Student: The target is a glyoxalase/bleomycin resistance/dioxygenase family protein from Pseudomonadota.

Target sequence: MKRFHVHVGVENLEQSIRFYSGLFGAEPTVRKTDYAKWLVEDPRLNFAISARGGRIGVNHLGLQADSANELAAVRERFAAADAAAVSDEPGARCCYVKSDKHWVTDPQGVAWEGYHTLGEVRHFDGDAPSAAPAACSTPGGAR

Starting minibinder: QPVTDLTPREFAERFLRLVREEFKRNPARNTERAREEYAEILGAAFGAFFPEPDDAELLERYRRRIRSPQ

Structure prediction before any mutation:
């Protein structure tokens, strides 16, 4: 069963954690120095924020799949929407997780992510310390 | 009150109240760009919780209120 995903880029993580904890009536499920995530079960929502100097506001939307088979179905829907706009990122490392990902960009330039989490990683973008800030994010600065 | 118990109106009202509280706490943040960013976030979050098309007018009314400089 899939979970809807929203990722918002923020300027101030602590301020934003206060705001979204108030909105959802819950503390973040995952909290890091540059990232926080609320996993809501009704509706099934993965709401994530990051403070990494990238775009502020809604960064991307998506669907979190619970299995490889569910993810394959999401990719088929993305391809049916715009096959030329689909891009694939197997084994992507972002947001303190490793995942298989697929992307499609809609006509307004909004990035849509389909992903299946494979495991956790120690740092925002992998298991090695990042030498520079990086927005693990939508493919290729898609606009 | 848990977010799962909110009606569409209650959710949107809570969102607007929190936006206004943040602007009171930090008035320099009450810019046209920040208001537009919050309106976009409300749209995404509201759509996740209330996918019914009957709520579109309510959503747009609250997005308009967020965009207002107050």
């Amino acid at each position: 069963m899939k979970r809807f995903h929203v990722h918002v880029g923020v300027e101030n993580l602590e301020q934003s954690i206060r705001f979204y904890s108030g909105l959802f009536g819950a503390e973040p499920t995952v909290r890091k120095t540059d990232y926080a995530k609320w996993l809501v079960e009704d509706p099934r929502l993965n709401f994530a924020i990051s403070a990494r100097g990238g775009r502020i506001g809604v960064n991307h939307l998506g669907l979190q799949a619970d299995s490889a088979n569910e993810l394959a179905a999401v990719r088929e829907r993305f391809a049916a929407a715009d096959a030329a706009a689909v891009s694939d990122e197997p084994g992507a490392r972002c947001c303190y997780v490793k995942s298989d990902k697929h992307w499609v960009t809609d006509p307004q330039g909004v990035a849509w992510e389909g992903y299946h989490t494979l495991g956790e990683v120690r740092h925002f973008d992998g298991d090695a310390p990042s030498a520079a800030p990086a927005a693990c994010s939508t493919p290729g600065g898609a606009r | 009150q848990p977010v799962t118990d909110l009606t569409p109106r209650e959710f949107a009202e809570r969102f607007l109240r929190l936006v206004r509280e943040e602007f009171k706490r930090n008035p320099a943040r009450n810019t046209e760009r920040a208001r537009e960013e919050y309106a976009e976030i409300l749209g995404a979050a509201f759509g996740a919780f209330f996918p019914e098309p009957d709520d579109a007018e309510l959503l747009e009314r609250y997005r308009r209120r967020i965009r207002s400089p107050q």

Tutor: Every structure and binding effect here is predicted by computation, not measured.

Student: What does p.Arg29Met do? The binder's Arg29, in a loop, forms a salt bridge with target Glu11.

Tutor: The design is predicted to bind far more weakly than the start, which remains the template, the best design so far. No reliable bound structure emerges. Losing the charge may matter, though that is only an inference.

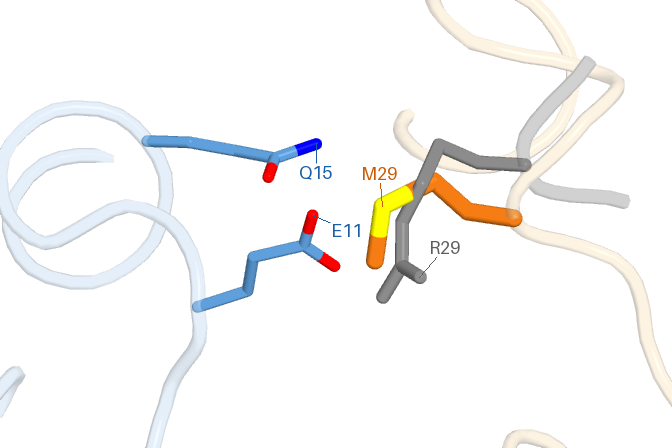
The p.Arg29Met site with target Glu11 and Gln15, showing the old side chain in gray, the new one in orange and target residues in blue. The close-ups each come from a single predicted structure, whose polar contacts are dashed; some don't hold up in repeat predictions, and the text doesn't count them.

Student: And p.Phe15Ile, in the binder's first helix? Phe15 rests against target Phe19 and Leu23.

Tutor: Much weaker binding is predicted, and the binder's placement becomes uncertain. The smaller, branched isoleucine probably cannot cover this hydrophobic patch as the ring does.

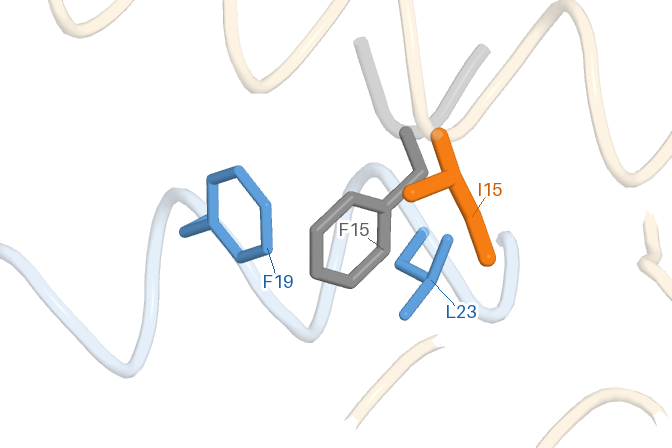
The p.Phe15Ile site with target Phe19 and Leu23.

Student: In the same helix, Arg14 hydrogen-bonds to the backbone of target Gly22 and Leu23 and leans on Leu23. What about p.Arg14Pro?

Tutor: It is predicted to bind far more weakly, with no dependable arrangement to inspect. Proline cannot donate those hydrogen bonds and may also distort the helix.

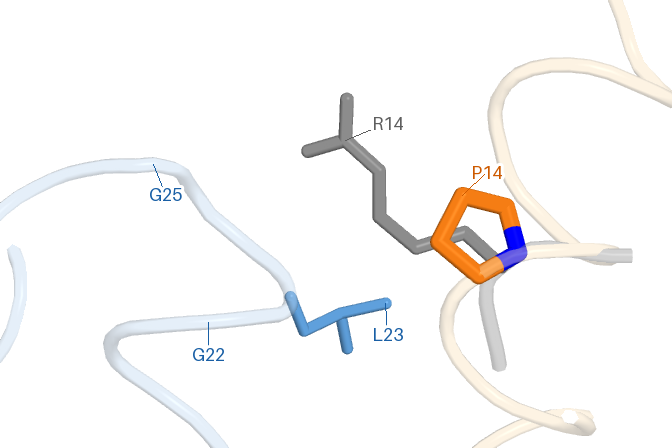
The p.Arg14Pro variant overlaid on the template's pose, with target Gly22, Leu23 and Gly25.

Student: One turn along, Leu18 touches target Phe19, Gly22 and Leu23. How does p.Leu18Val fare?

Tutor: The prediction is much weaker binding, and the new contacts are unclear. Valine is still hydrophobic, but it is shorter and less suited to a helix, and either could hurt.

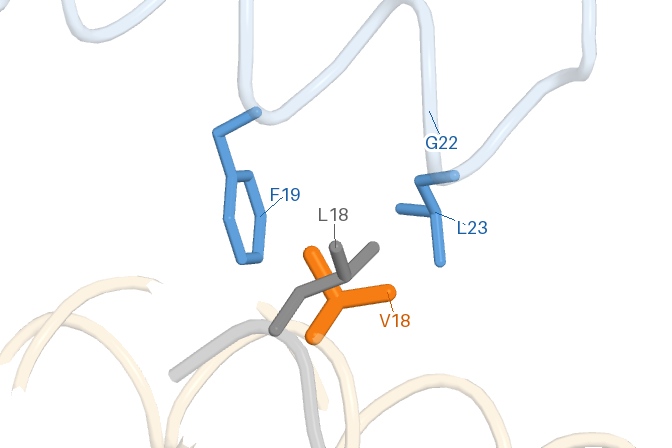
The p.Leu18Val site with target Phe19, Gly22 and Leu23.

Student: In the binder's second helix, Glu37 only grazes target Ile56. What happens with p.Glu37Asn?

Tutor: This design is predicted to bind more tightly and becomes the template. Asn37 brushes target Ile56 and Gly57, while binder Arg25 stops resting against target Arg18. Such small shifts do not clearly explain the gain.

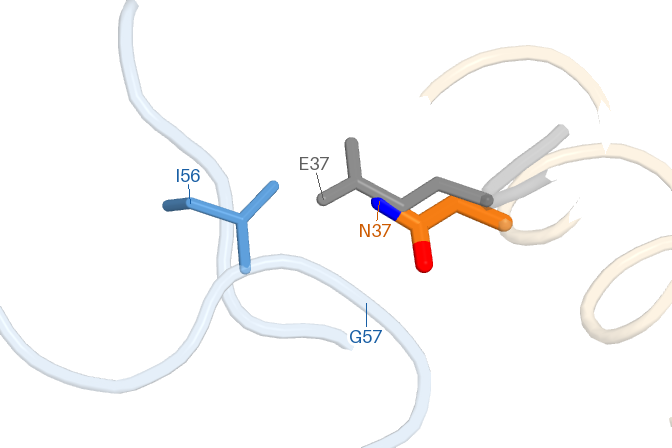
The p.Glu37Asn site with target Ile56 and Gly57.

Student: Ile41, in that helix, nestles against target Val8, Tyr20 and Phe47. What does p.Ile41Tyr give?

Tutor: A design predicted to bind far more weakly, without a trustworthy position on the target. This hydrophobic spot probably lacks room for a large ring with a polar hydroxyl.

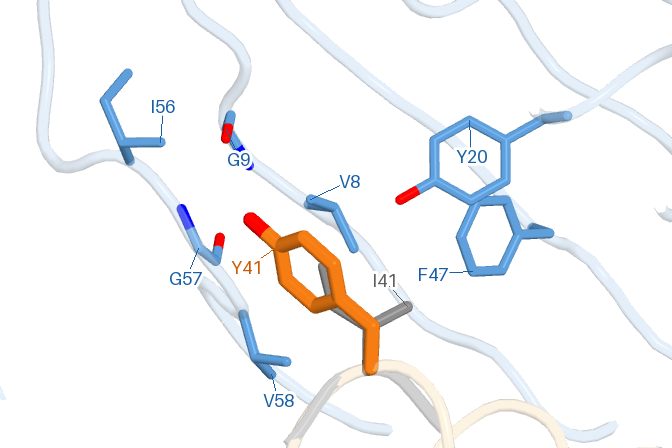
The p.Ile41Tyr variant overlaid on the template's pose, with target residues including Val8, Tyr20 and Phe47.

Student: Suppose p.Arg14Lys and p.Arg29Ser come together. In this template, Arg14 still bonds to the backbone of target Gly22 and Leu23, and Arg29 hydrogen-bonds to target Gln15.

Tutor: That design is predicted to bind more weakly, so the template stays. Lys14 keeps the bond to target Gly22 and still touches Leu23, but no longer bonds to its backbone. Ser29 has no lasting contact. Lysine may be only a partial substitute for arginine, but the effects of the edits cannot be separated here.

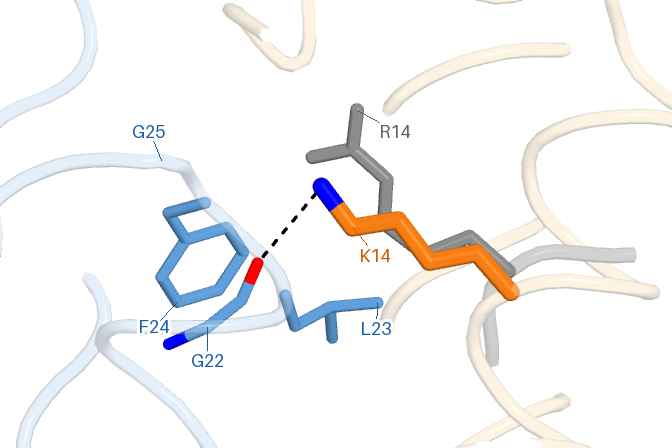
The p.Arg14Lys site with target Gly22, Leu23, Phe24 and Gly25.

Student: What if p.Arg14Leu alone replaces that backbone-binding arginine?

Tutor: Predicted binding is far weaker, and the complex is too uncertain to read. Leucine could offer hydrophobic contact to target Leu23, but its side chain makes no hydrogen bonds, which may be the problem.

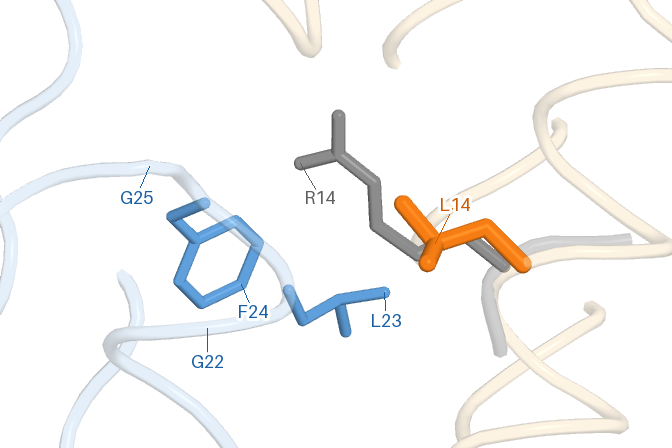
The p.Arg14Leu site with target Gly22, Leu23, Phe24 and Gly25.

Student: How about p.Arg14Ala with p.Phe49Tyr? Arg14 holds the target backbone as before, and Phe49, in the second helix, sits against target Phe24, Val40, Pro43 and Leu45.

Tutor: The design is predicted to bind much more weakly and finds no convincing fit. Alanine removes arginine's hydrogen-bonding group, while tyrosine brings a hydroxyl to a nonpolar patch. Either or both could be responsible.

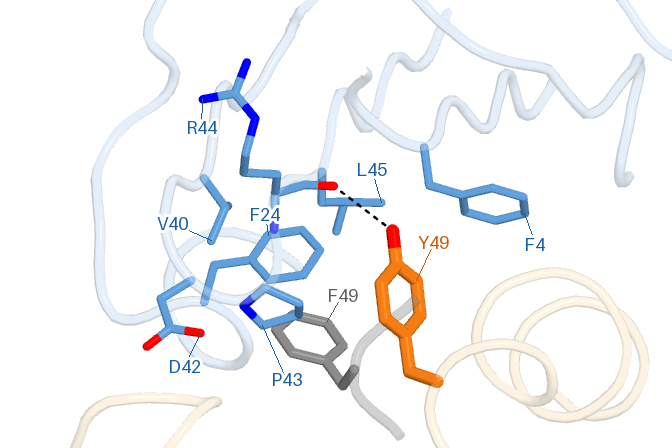
The p.Phe49Tyr site with target residues including Phe24, Val40, Pro43 and Leu45.

Student: And p.Arg14Met, putting another long side chain where arginine meets target Gly22 and Leu23?

Tutor: Far weaker binding is expected, with the contacts unresolved. Methionine is flexible but has neither charge nor a side-chain donor, suggesting that length alone is insufficient.

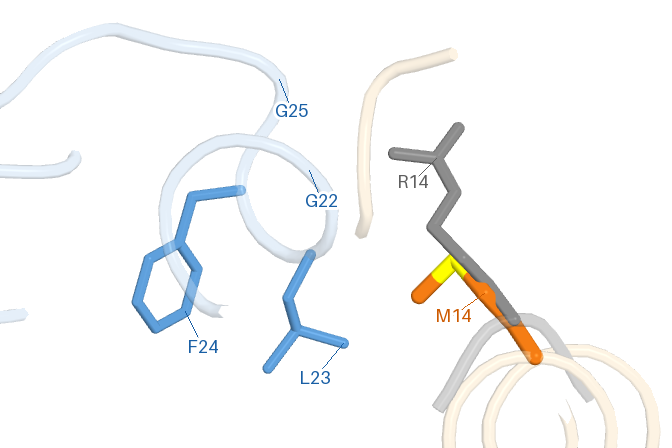
The p.Arg14Met site with target Gly22, Leu23, Phe24 and Gly25.

Student: The binder's Ala48, in the second helix, touches target Phe4. What follows from p.Ala48Met?

Tutor: It is predicted to bind far more weakly, and no clear binding mode appears. The helix probably lies so close to the target's strand here that methionine would push them apart.

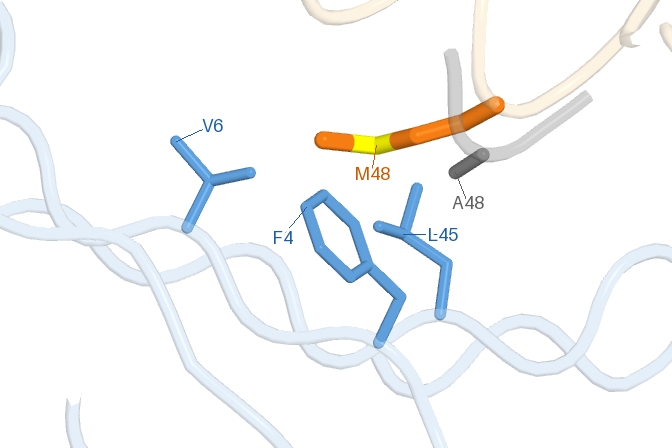
The p.Ala48Met site with target Phe4, Val6 and Leu45.

Student: What about p.Arg14Gln, with an amide replacing the group that bonds to target Gly22 and Leu23?

Tutor: The prediction is much weaker binding, with an uncertain placement. Glutamine can donate hydrogen bonds, but it is shorter and neutral, so reach or positive charge seems to matter too.

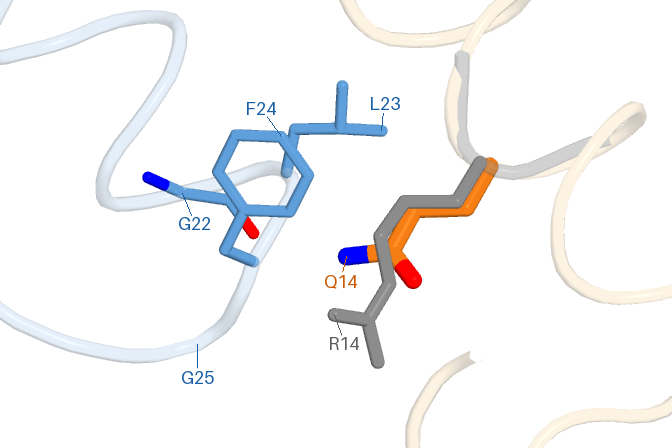
The p.Arg14Gln variant overlaid on the template's pose, with target Gly22, Leu23, Phe24 and Gly25.

Student: Back at binder Leu18, against target Phe19, Gly22 and Leu23, what does p.Leu18Trp do?

Tutor: This design is predicted to bind far more weakly, leaving no reliable contacts to describe. Tryptophan may be too bulky between the helices. Together with the valine result, that suggests a space suited to leucine's size and shape.

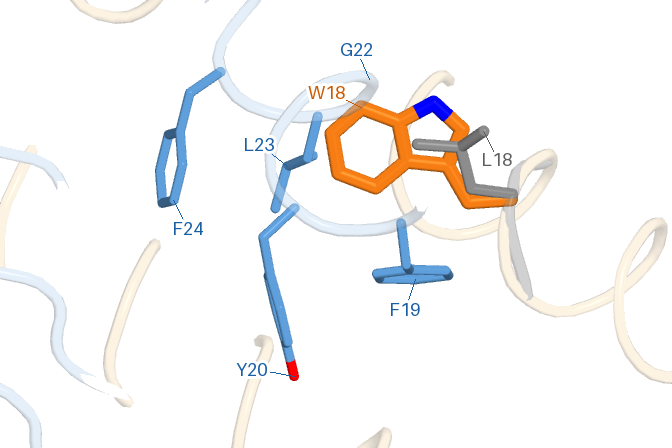
The p.Leu18Trp variant overlaid on the template's pose, with target residues including Phe19, Gly22 and Leu23.

Student: And p.Arg14His, where arginine reaches the backbone of target Gly22 and Leu23?

Tutor: Modelled binding is much weaker, and the geometry is in doubt. Histidine is shorter and mostly uncharged, so it probably cannot stand in for arginine at the end of this target helix, where backbone oxygens tend to welcome a positive donor.

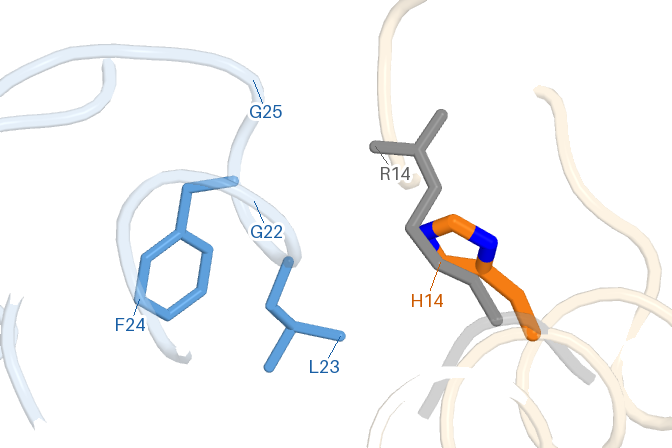
The p.Arg14His site with target Gly22, Leu23, Phe24 and Gly25.

Student: Glu22, in the binder's first helix, touches target Gln15 and hydrogen-bonds to it. What comes of p.Glu22Gln?

Tutor: It is predicted to bind far more weakly. Gln22 keeps the same interactions, so the contacts do not explain the drop. Charge might: Glu22 forms a salt bridge with target Arg18 in the starting design, although not in this template.

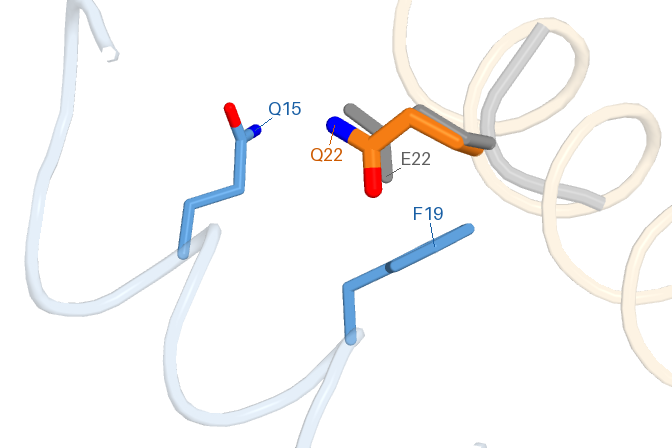
The p.Glu22Gln site with target Gln15 and Phe19.

Student: What about p.Arg29Ser with p.Pro69Ile? Both are in binder loops, where Arg29 hydrogen-bonds to target Gln15 and Pro69 has no consistent target contact.

Tutor: Tighter binding is predicted, and both edits join Asn37 in the template. Neither new residue keeps hold of the target, so the contacts offer no explanation and neither edit can take the credit. Arginine is evidently dispensable at position 29 in this setting, which makes lost charge a doubtful explanation for the earlier methionine result there.

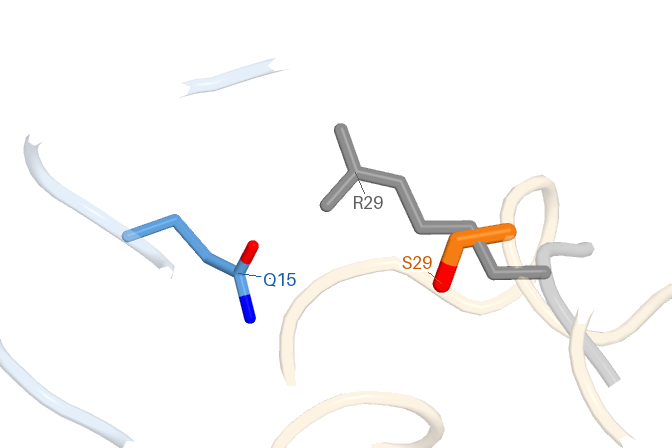
The p.Arg29Ser site with target Gln15.

Student: Ala44, in the binder's second helix, touches target Val6. How does p.Ala44Ile fare?

Tutor: The design is predicted to bind more tightly and becomes the template. Ile44 keeps target Val6 and also reaches Phe4, Val58 and Leu61, while binder Glu40 settles against target Val58. Isoleucine probably fills hydrophobic space over the strands that alanine leaves empty.

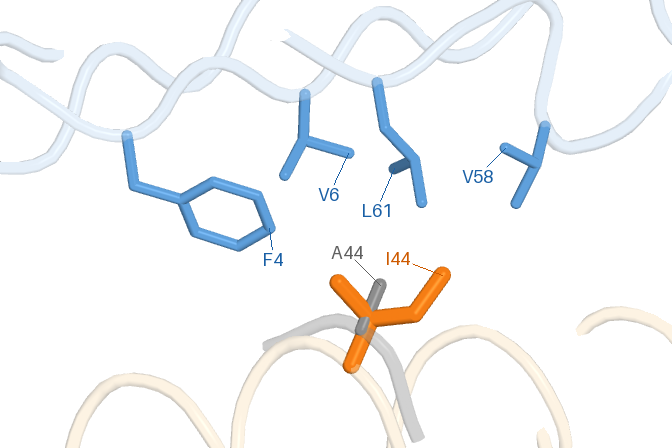
The p.Ala44Ile site with target Phe4, Val6, Val58 and Leu61.

Student: Thr4, in the binder's opening loop, rests on target Asp42. What does p.Thr4Ser change?

Tutor: Predicted binding is about the same, so the template keeps threonine. Ser4 only skims target Asp42, suggesting that threonine's extra methyl group contributes little.

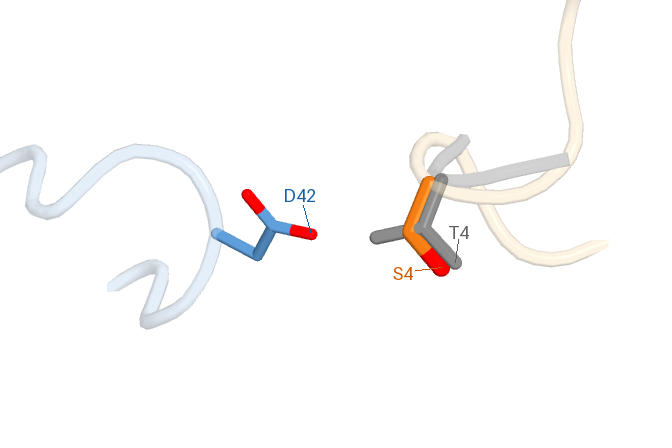
The p.Thr4Ser site with target Asp42.

Student: Which design is best overall?

Tutor: The one carrying p.Arg29Ser, p.Glu37Asn, p.Ala44Ile and p.Pro69Ile. It is predicted to bind far more tightly than the start, with a confidently modelled interface.

Its sequence: QPVTDLTPREFAERFLRLVREEFKRNPASNTERARENYAEILGIAFGAFFPEPDDAELLERYRRRIRSIQ

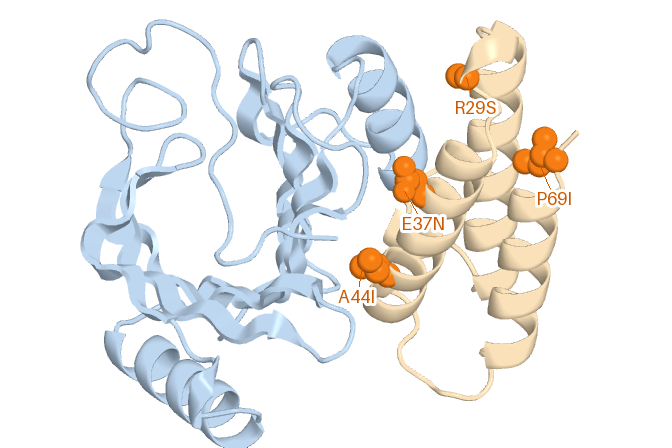
The whole final complex, with the target pale blue, the binder pale orange and the side chains that differ from the start as orange spheres.

Student: So what does this target want from a binder?

Tutor: The predictions favor closely fitted hydrophobic side chains on two helices. On the first, binder Phe15 and Leu18 cover target Phe19 and Leu23. On the second, Ile41 meets target Val8, Tyr20 and Phe47, Ile44 spreads over the target's strands, and a small Ala48 sits against target Phe4. Binder Phe49 covers the patch around target Val40 and Leu45, though no design changes it alone.

Among polar residues, they favor binder Arg14, a long, positive donor to the backbone of target Gly22 and Leu23, and a negative Glu22 near target Gln15 and Arg18. Binder Asn37 and the pairing of Ser29 with Ile69 are also favored, for unclear reasons.

They argue against replacing binder Arg14, neutralizing Glu22, shrinking Phe15 or Leu18, or adding bulk at positions 18, 41 and 48. Within the hydrophobic interface, the place where a larger side chain is predicted to help is position 44.